# Designing a minibinder for a four-helix bundle protein

The target was a four-helix bundle protein from the Patescibacteria group, possibly a single domain of a larger protein.

Target sequence: MIYDVTDPDVYNRAVKALKLVYNLEKQIPNSHFKLRVQLTSAAEGIPAHLAEGFAKRRFVKEWKRFLEIAMGSSDEVITHARVIEILAAHAQYIDKALCQKVIDEYKIISKQINKLRNNWIDYNKK

Starting design, an 85-residue minibinder: NKKEKDKKLFKILVSILDEAGEIYQERLKEAPGNPEKRKFLRKLYLSIVKLPIRIFVLYADDDDDDLDEYLPFFFRKVVRALSIS

Modelled complex:
């Protein structure tokens, strides 16, 4: 149960997870430059959307909208990591185990964002 | 030691976050009643502050313990800058 308006656990997890993403990013060659940028952009967007939504949390609809955007970005990370995992099967320079660590971590992040969205108490102050 | 190195890194990155937040707020004061420019400024601020976070994640000496100590401060600073507007 989360109600602490200053320190949401999911923000901290999303930032920590960037370590896995940056380690995977290092393994993606310039021939797949667009995939590399899409992976890191999606992952870095999650903390940004969480902070932006949290700043507007008095407006529950806006808060929940940003949570949906952050969850979508987390699902994008999973999708990109699966594409990179396929590349790893054909290119030994990409660590397949790291791809799976990214996938597993962002599945947890997506679940936590969804739980935060569903459990947020509506203090309708308008 | 590694705690002292991470504290020094944190202080440098916090000063960058503070400067970015101050510039963002100053630019917002110059754009009252212009929602397109204010949206652009917010996106620009969020793009800029990704770099201090990336650097801290990449170069903090200790793993999860140092991140747990400092990440709430990054969060609070970003939220504060966005909330003042």
């Amino acid at each position: 149960m989360i109600y602490d308006v200053t320190d949401p656990d999911v923000y901290n997890r999303a930032v920590k997870a960037l370590k896995l993403v940056y380690n995977l990013e290092k393994q993606i060659p310039n021939s797949h430059f667009k995939l590399r940028v899409q992976l890191t952009s999606a992952a870095e967007g999650i903390p940004a959307h969480l902070a932006e939504g949290f700043a507007k949390r008095r407006f529950v609809k806006e808060w929940k909208r940003f949570l949906e955007i952050a969850m979508g970005s987390s699902d994008e990370v999973i999708t990109h990591a699966r594409v990179i995992e396929i590349l790893a099967a054909h290119a030994q320079y990409i660590d397949k185990a790291l791809c799976q660590k990214v996938i597993d971590e962002y599945k947890i992040i997506s679940k936590q964002i969804n739980k935060l969205r569903n459990n947020w108490i509506d203090y309708n102050k308008k | 030691n590694k705690k002292e190195k991470d504290k020094k890194l944190f202080k440098i990155l916090v000063s960058i976050l503070d400067e970015a937040g101050e510039i963002y707020q100053e630019r917002l004061k110059e754009a009252p009643g212009n929602p397109e420019k204010r949206k652009f400024l917010r996106k620009l601020y969020l793009s800029i502050v990704k770099l201090p976070i990336r650097i801290f994640v990449l170069y903090a000496d200790d793993d999860d313990d140092d991140l747990d100590e400092y990440l709430p401060f990054f969060f609070r600073k970003v939220v504060r800058a966005l909330s003042i507007s």

All structures here were computed rather than measured, so every effect on binding is a prediction.

The binder met the target with its second and third helices. On helix 2, Ile53, Val57 and Leu58 covered a patch formed by the target's Val15, Leu18, Lys19 and Tyr22, while Arg42 and Arg54 paired with target glutamates. Helix 3 ran from the target's Lys16 and Asn12, past Tyr11, to Ala51, Glu52, Phe54 and Ala55. Each new design was made from the incumbent, the best design so far, and compared with it. Mutations always refer to the binder.

## 1. Arg76→Lys

Arg76, on helix 3, had no steady contact with the target. Predicted binding was essentially unchanged with lysine, which made no lasting contact either. The swap kept the positive charge and probably altered little that the target could sense. The starting design remained the incumbent.

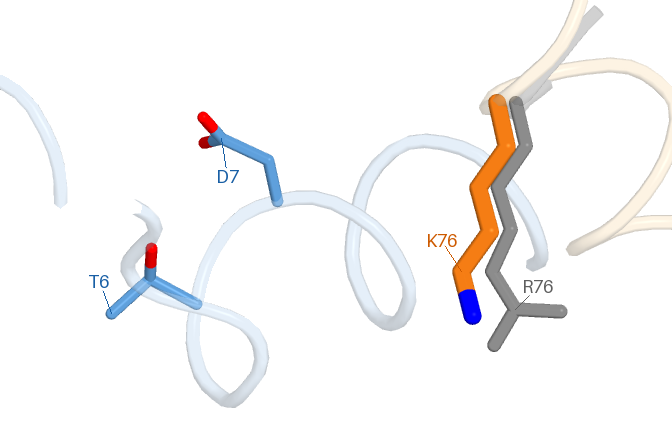
Arg76→Lys near the target's Thr6 and Asp7, with the old side chain in gray, the new one in orange and target residues in blue. Only one of the repeated predictions is pictured each time, with dashes for its possible hydrogen bonds; the discussion ignores those that don't recur across predictions.

## 2. Val57→Thr/Ser83→Glu

Val57, on helix 2, rested against the target's Leu18, Lys19 and Tyr22, and Ser83, in a loop, grazed its Ala55. The modelled interface deteriorated, and the pair was dropped. The binder could not be placed reliably, so the new contacts were unknown. A hydroxyl in a largely nonpolar patch may have been costly, but the glutamate could also have been responsible.

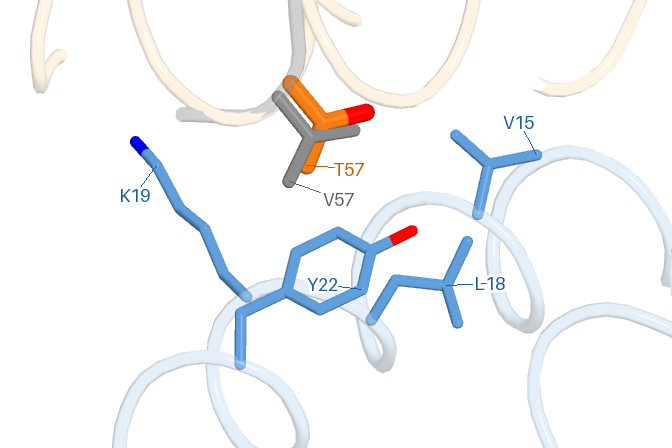
Val57→Thr with the target's Val15, Leu18, Lys19 and Tyr22.

## 3. Leu58→Ile

Leu58, on helix 2, leaned on the target's Tyr22. Isoleucine was predicted to be harmless but no gain, so leucine stayed. It retained the Tyr22 contact, although binder Phe75 lost touch with target Pro8. Either aliphatic shape seemed able to cover the ring.

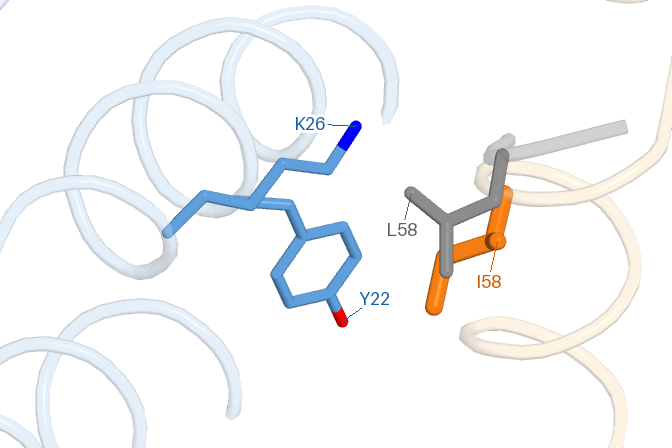
Leu58→Ile beside the target's Tyr22 and Lys26.

## 4. Tyr59→Asn/Leu82→Phe

Tyr59, on helix 2, made no consistent target contact, while Leu82, on helix 3, lay against the target's Glu52. Predicted binding was much stronger, and this design became the incumbent.

Asn59 stayed clear of the target, and Phe82 still met Glu52. The target's Lys19 gained a hydrogen bond to the backbone of binder Ala60 and a salt bridge to binder Asp62. Binder Arg42 also no longer sat near the like-charged target Lys56. Asparagine may have let the neighboring loop settle, and phenylalanine may have covered more surface, but their contributions could not be separated.

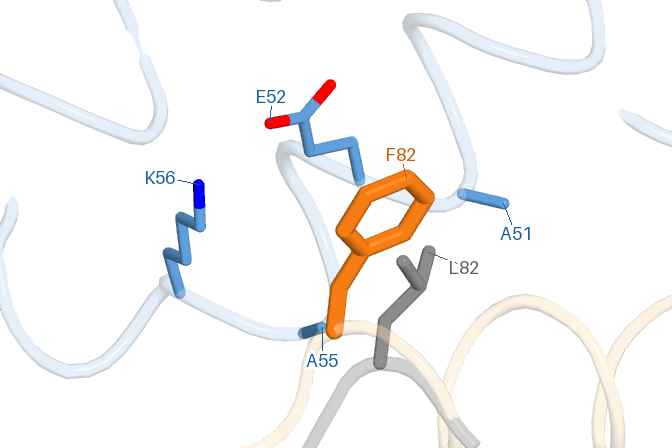
Leu82→Phe among the target's Ala51, Glu52, Ala55 and Lys56.

## 5. Leu67→Phe

Leu67, on helix 3, touched the target's Lys16. The modelled interface improved with phenylalanine, which was carried forward in the new incumbent. Its partner was still Lys16. A lysine has a long hydrocarbon stem, and a flat ring plausibly covered it better.

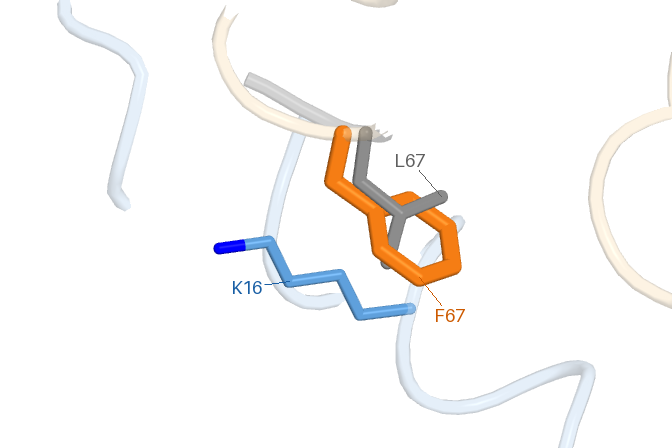
Leu67→Phe next to the target's Lys16.

## 6. Val79→Ala

Val79, on helix 3, nestled among the target's Ala51, Phe54 and Ala55. The alanine design was expected to be a weaker binder and was set aside. Ala79 only brushed the two alanines and no longer reached Phe54, suggesting that the missing methyl groups left a hydrophobic hollow underfilled.

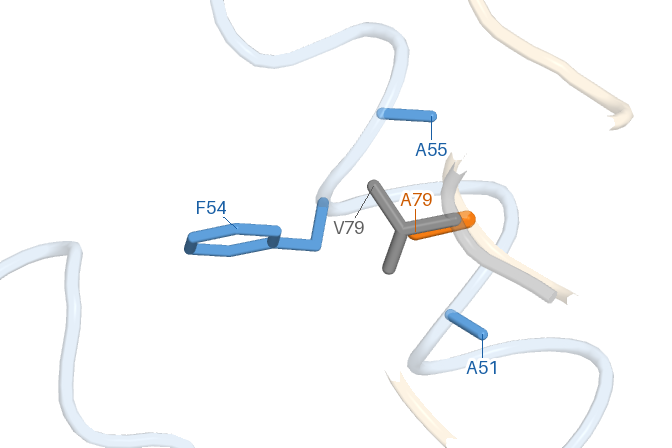
Val79→Ala facing the target's Ala51, Phe54 and Ala55.

## 7. Leu58→Tyr

The incumbent still had Leu58 against the target's Tyr22. Tyrosine was predicted to be harmful and was not kept. It contacted target Lys26 instead of Tyr22. Unlike the compact isoleucine, the long ring apparently could not occupy leucine's place.

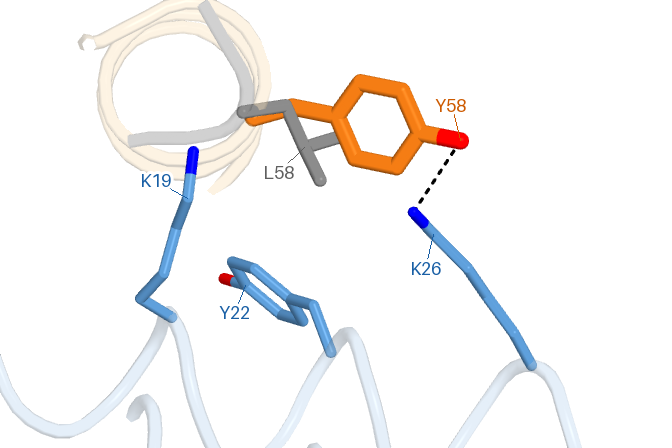
Leu58→Tyr with the target's Lys19, Tyr22 and Lys26.

## 8. Asp62→Tyr

Asp62, in the loop between helices 2 and 3, formed a salt bridge with the target's Lys19. Predicted binding was weaker with tyrosine, so aspartate stayed. Tyr62 lay along Lys19, but the salt bridge and the backbone hydrogen bond from binder Ala60 both disappeared. Surface contact seemed a poor substitute for satisfying the lysine's charged tip.

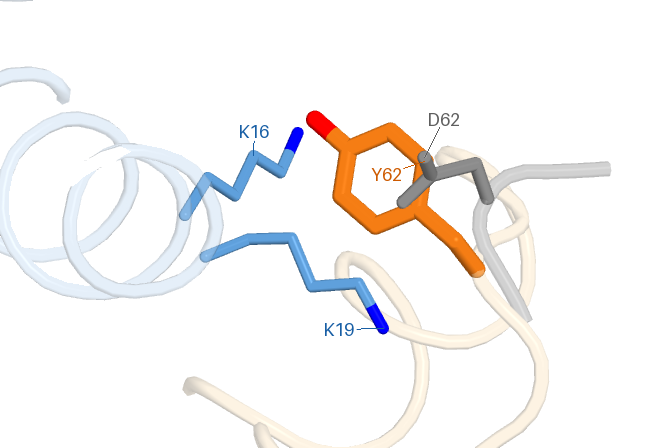
Asp62→Tyr near the target's Lys16 and Lys19.

## 9. Arg54→Leu

Arg54, on helix 2, lay against the target's Tyr22 and formed salt bridges with its Glu25 and Glu44. Leucine was expected to reduce affinity sharply and was rejected. It preserved the Tyr22 contact but could not pair with the glutamates, and the binder shifted on the target. The charge probably helped fix the binder's position.

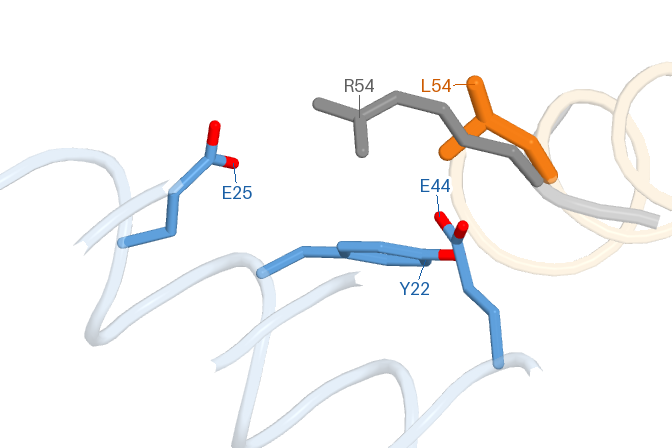
Arg54→Leu with the target's Tyr22, Glu25 and Glu44.

## 10. Phe82→Arg

Phe82 rested on the target's Glu52. With arginine, the modelled interface deteriorated greatly, and the incumbent stood. Arg82 kept that contact and even added a salt bridge to Glu52, while binder Leu71 lost contact with target Lys16. Nonpolar cover may have mattered more here than another ion pair, especially as binder Arg42 already paired with Glu52.

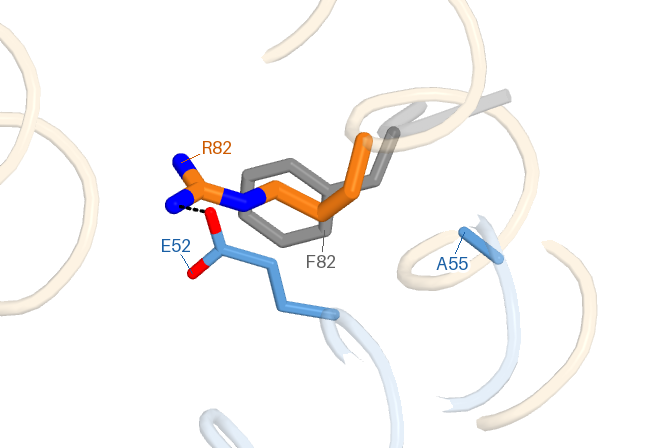
Phe82→Arg beside the target's Glu52 and Ala55.

## 11. Leu58→His/Phe82→Tyr

Leu58 and Phe82 touched the target's Tyr22 and Glu52, respectively. This design was expected to be a far weaker binder, and neither mutation was retained. Both new residues kept the same partners, so the contacts did not explain the loss. Each added polar atoms to a nonpolar side chain, a possible cost that could not be assigned to either alone.

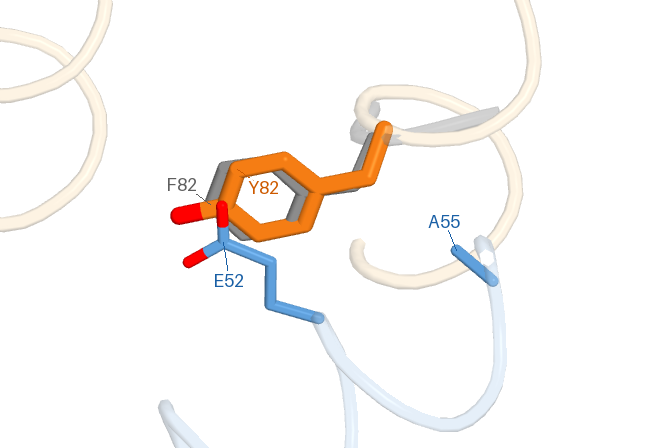
Phe82→Tyr with the target's Glu52 and Ala55.

## 12. Leu71→Tyr

Leu71, on helix 3, sat against the target's Asn12, Val15 and Lys16. Tyrosine was predicted to be very harmful and was discarded. It still touched Asn12 and Val15, but not Lys16. The likeliest problem was a bulky ring with too little room against the target helix.

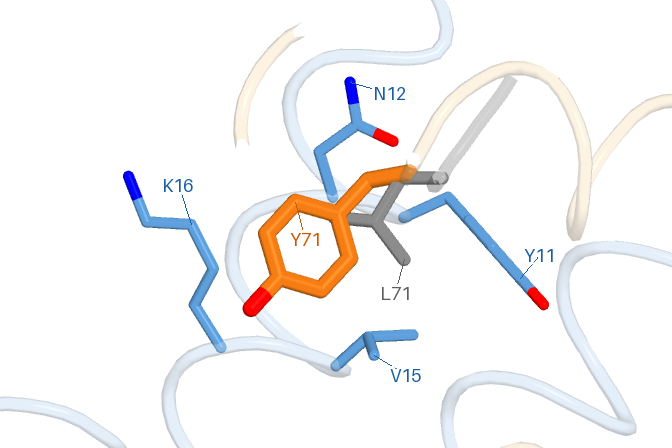
Leu71→Tyr among the target's Tyr11, Asn12, Val15 and Lys16.

## 13. Ile53→Ser

In the incumbent, Ile53 on helix 2 made only glancing contact with the target's Tyr11, Val15 and Leu18. Predicted binding was much weaker with serine, and isoleucine stayed. Ser53 merely skimmed Val15, and the hydrogen bond between binder Ala60 and target Lys19 was lost. Despite its light contacts, isoleucine may have filled nonpolar space and supported the surrounding interface.

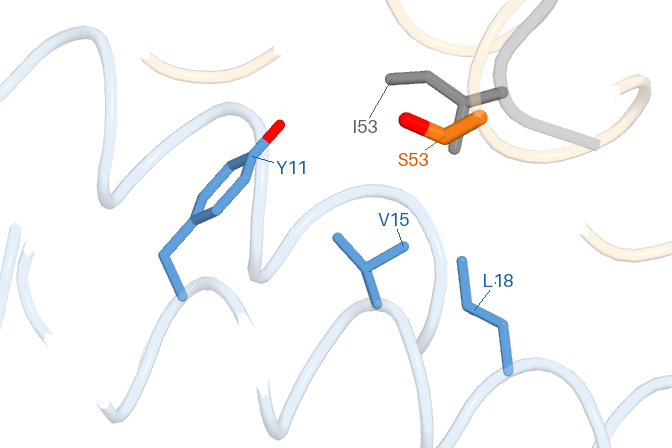
Ile53→Ser facing the target's Tyr11, Val15 and Leu18.

## 14. Arg27→Gly

Arg27, on helix 1, had no persistent contact with the target. Glycine was expected to enhance affinity, and this design took over as the incumbent. Gly27 did not touch the target either, so contacts offered no explanation. An indirect effect on the binder's shape or charge was possible.

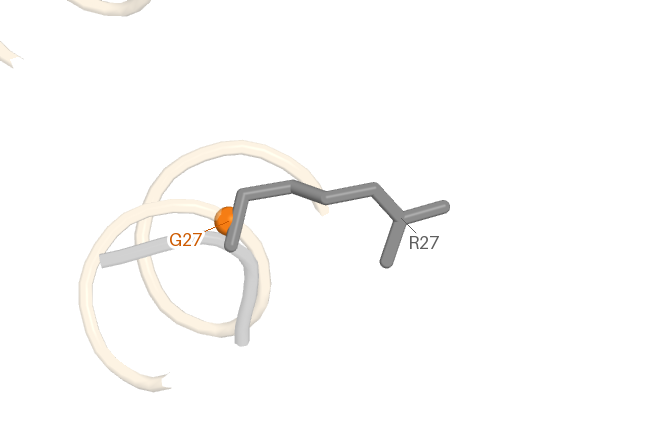
Arg27→Gly, with no target residue close enough to be drawn.

## 15. Arg42→His/Leu71→Pro

Arg42, on helix 2, lay against the target's Glu52 and formed a salt bridge with it, while Leu71 touched target Asn12, Val15 and Lys16. Predicted binding stayed about level, and the incumbent was kept. His42 maintained the Glu52 contact with a hydrogen bond, which may have stood in for the salt bridge. Pro71 reached Asn12 and Val15 but not Lys16.

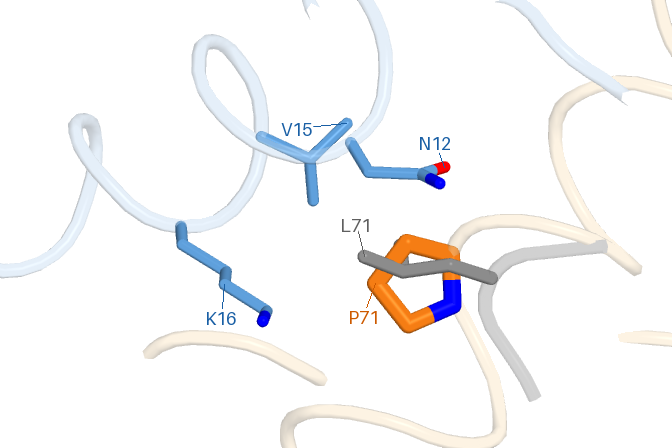
Leu71→Pro with the target's Asn12, Val15 and Lys16.

## 16. Leu71→Pro

Here only Leu71, with its contacts to target Asn12, Val15 and Lys16, was replaced. Proline alone was predicted to be harmless, without displacing the incumbent. It again gave up Lys16, while binder Pro72 gained contact with target Asn12. Tyrosine had lost the same Lys16 contact, so its penalty more likely came from bulk. The result also suggested that His42 had made little difference in the previous design.

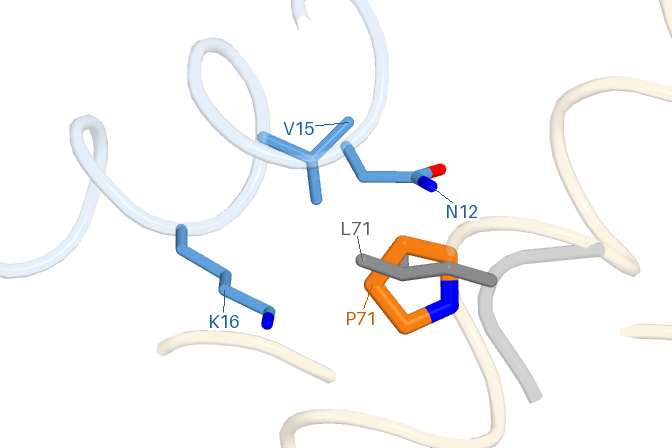
Leu71→Pro as a single mutation, beside the target's Asn12, Val15 and Lys16.

## 17. Phe75→Tyr

Phe75, on helix 3, fitted among the target's Pro8, Tyr11, Ala51 and Phe54. Tyrosine was expected to leave affinity much as it was, and phenylalanine stayed. Tyr75 lost Ala51 but kept the other partners, suggesting that the ring did the main work and that there was room for a hydroxyl.

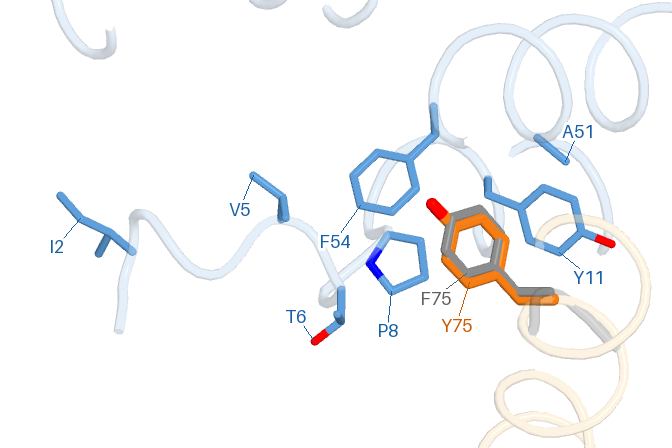
Phe75→Tyr with nearby target residues, including Pro8, Tyr11, Ala51 and Phe54.

## The final design

The best was design 14, carrying Arg27→Gly/Tyr59→Asn/Leu67→Phe/Leu82→Phe. Its interface was modelled with confidence, and its predicted binding was far stronger than that of the starting design.

Final sequence: NKKEKDKKLFKILVSILDEAGEIYQEGLKEAPGNPEKRKFLRKLYLSIVKLPIRIFVLNADDDDDDFDEYLPFFFRKVVRAFSIS

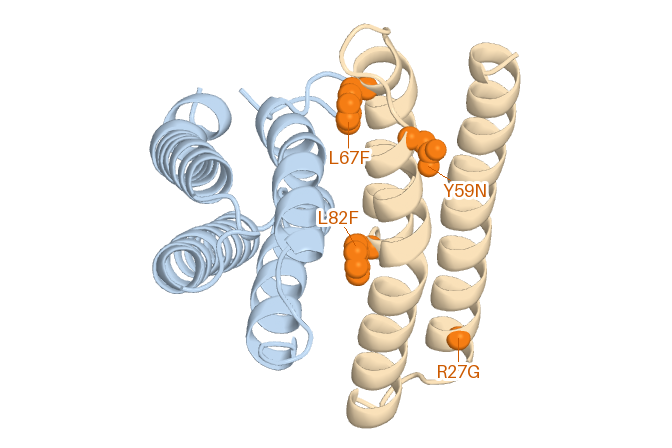
The final complex, with the target in pale blue, the binder in pale orange and the side chains that differ from the start as orange spheres.

## What this target wants from a binder

The predictions favored a nonpolar face bordered by specific polar partners. On binder helix 2, that meant isoleucine at 53, a compact aliphatic residue at 58 against target Tyr22 and probably valine at 57, which was never changed alone. On helix 3, they favored phenylalanine at 67 against target Lys16, leucine or proline at 71, an aromatic ring at 75, valine at 79 to reach target Phe54, and phenylalanine at 82 over target Glu52.

Among polar contacts, they favored binder Arg54 at the target's Glu25 and Glu44, although only the Glu25 bridge remained in the final model. Target Lys19 was best served by binder Asp62 together with the Ala60 backbone. Position 42 appeared to accept either arginine or histidine as a partner for target Glu52.

The predictions argued against shrinking 53 or 79, putting tyrosine at 58 or 71, removing the charge at 54 or 62, and trading the ring at 82 for arginine, even with the salt bridge it brought.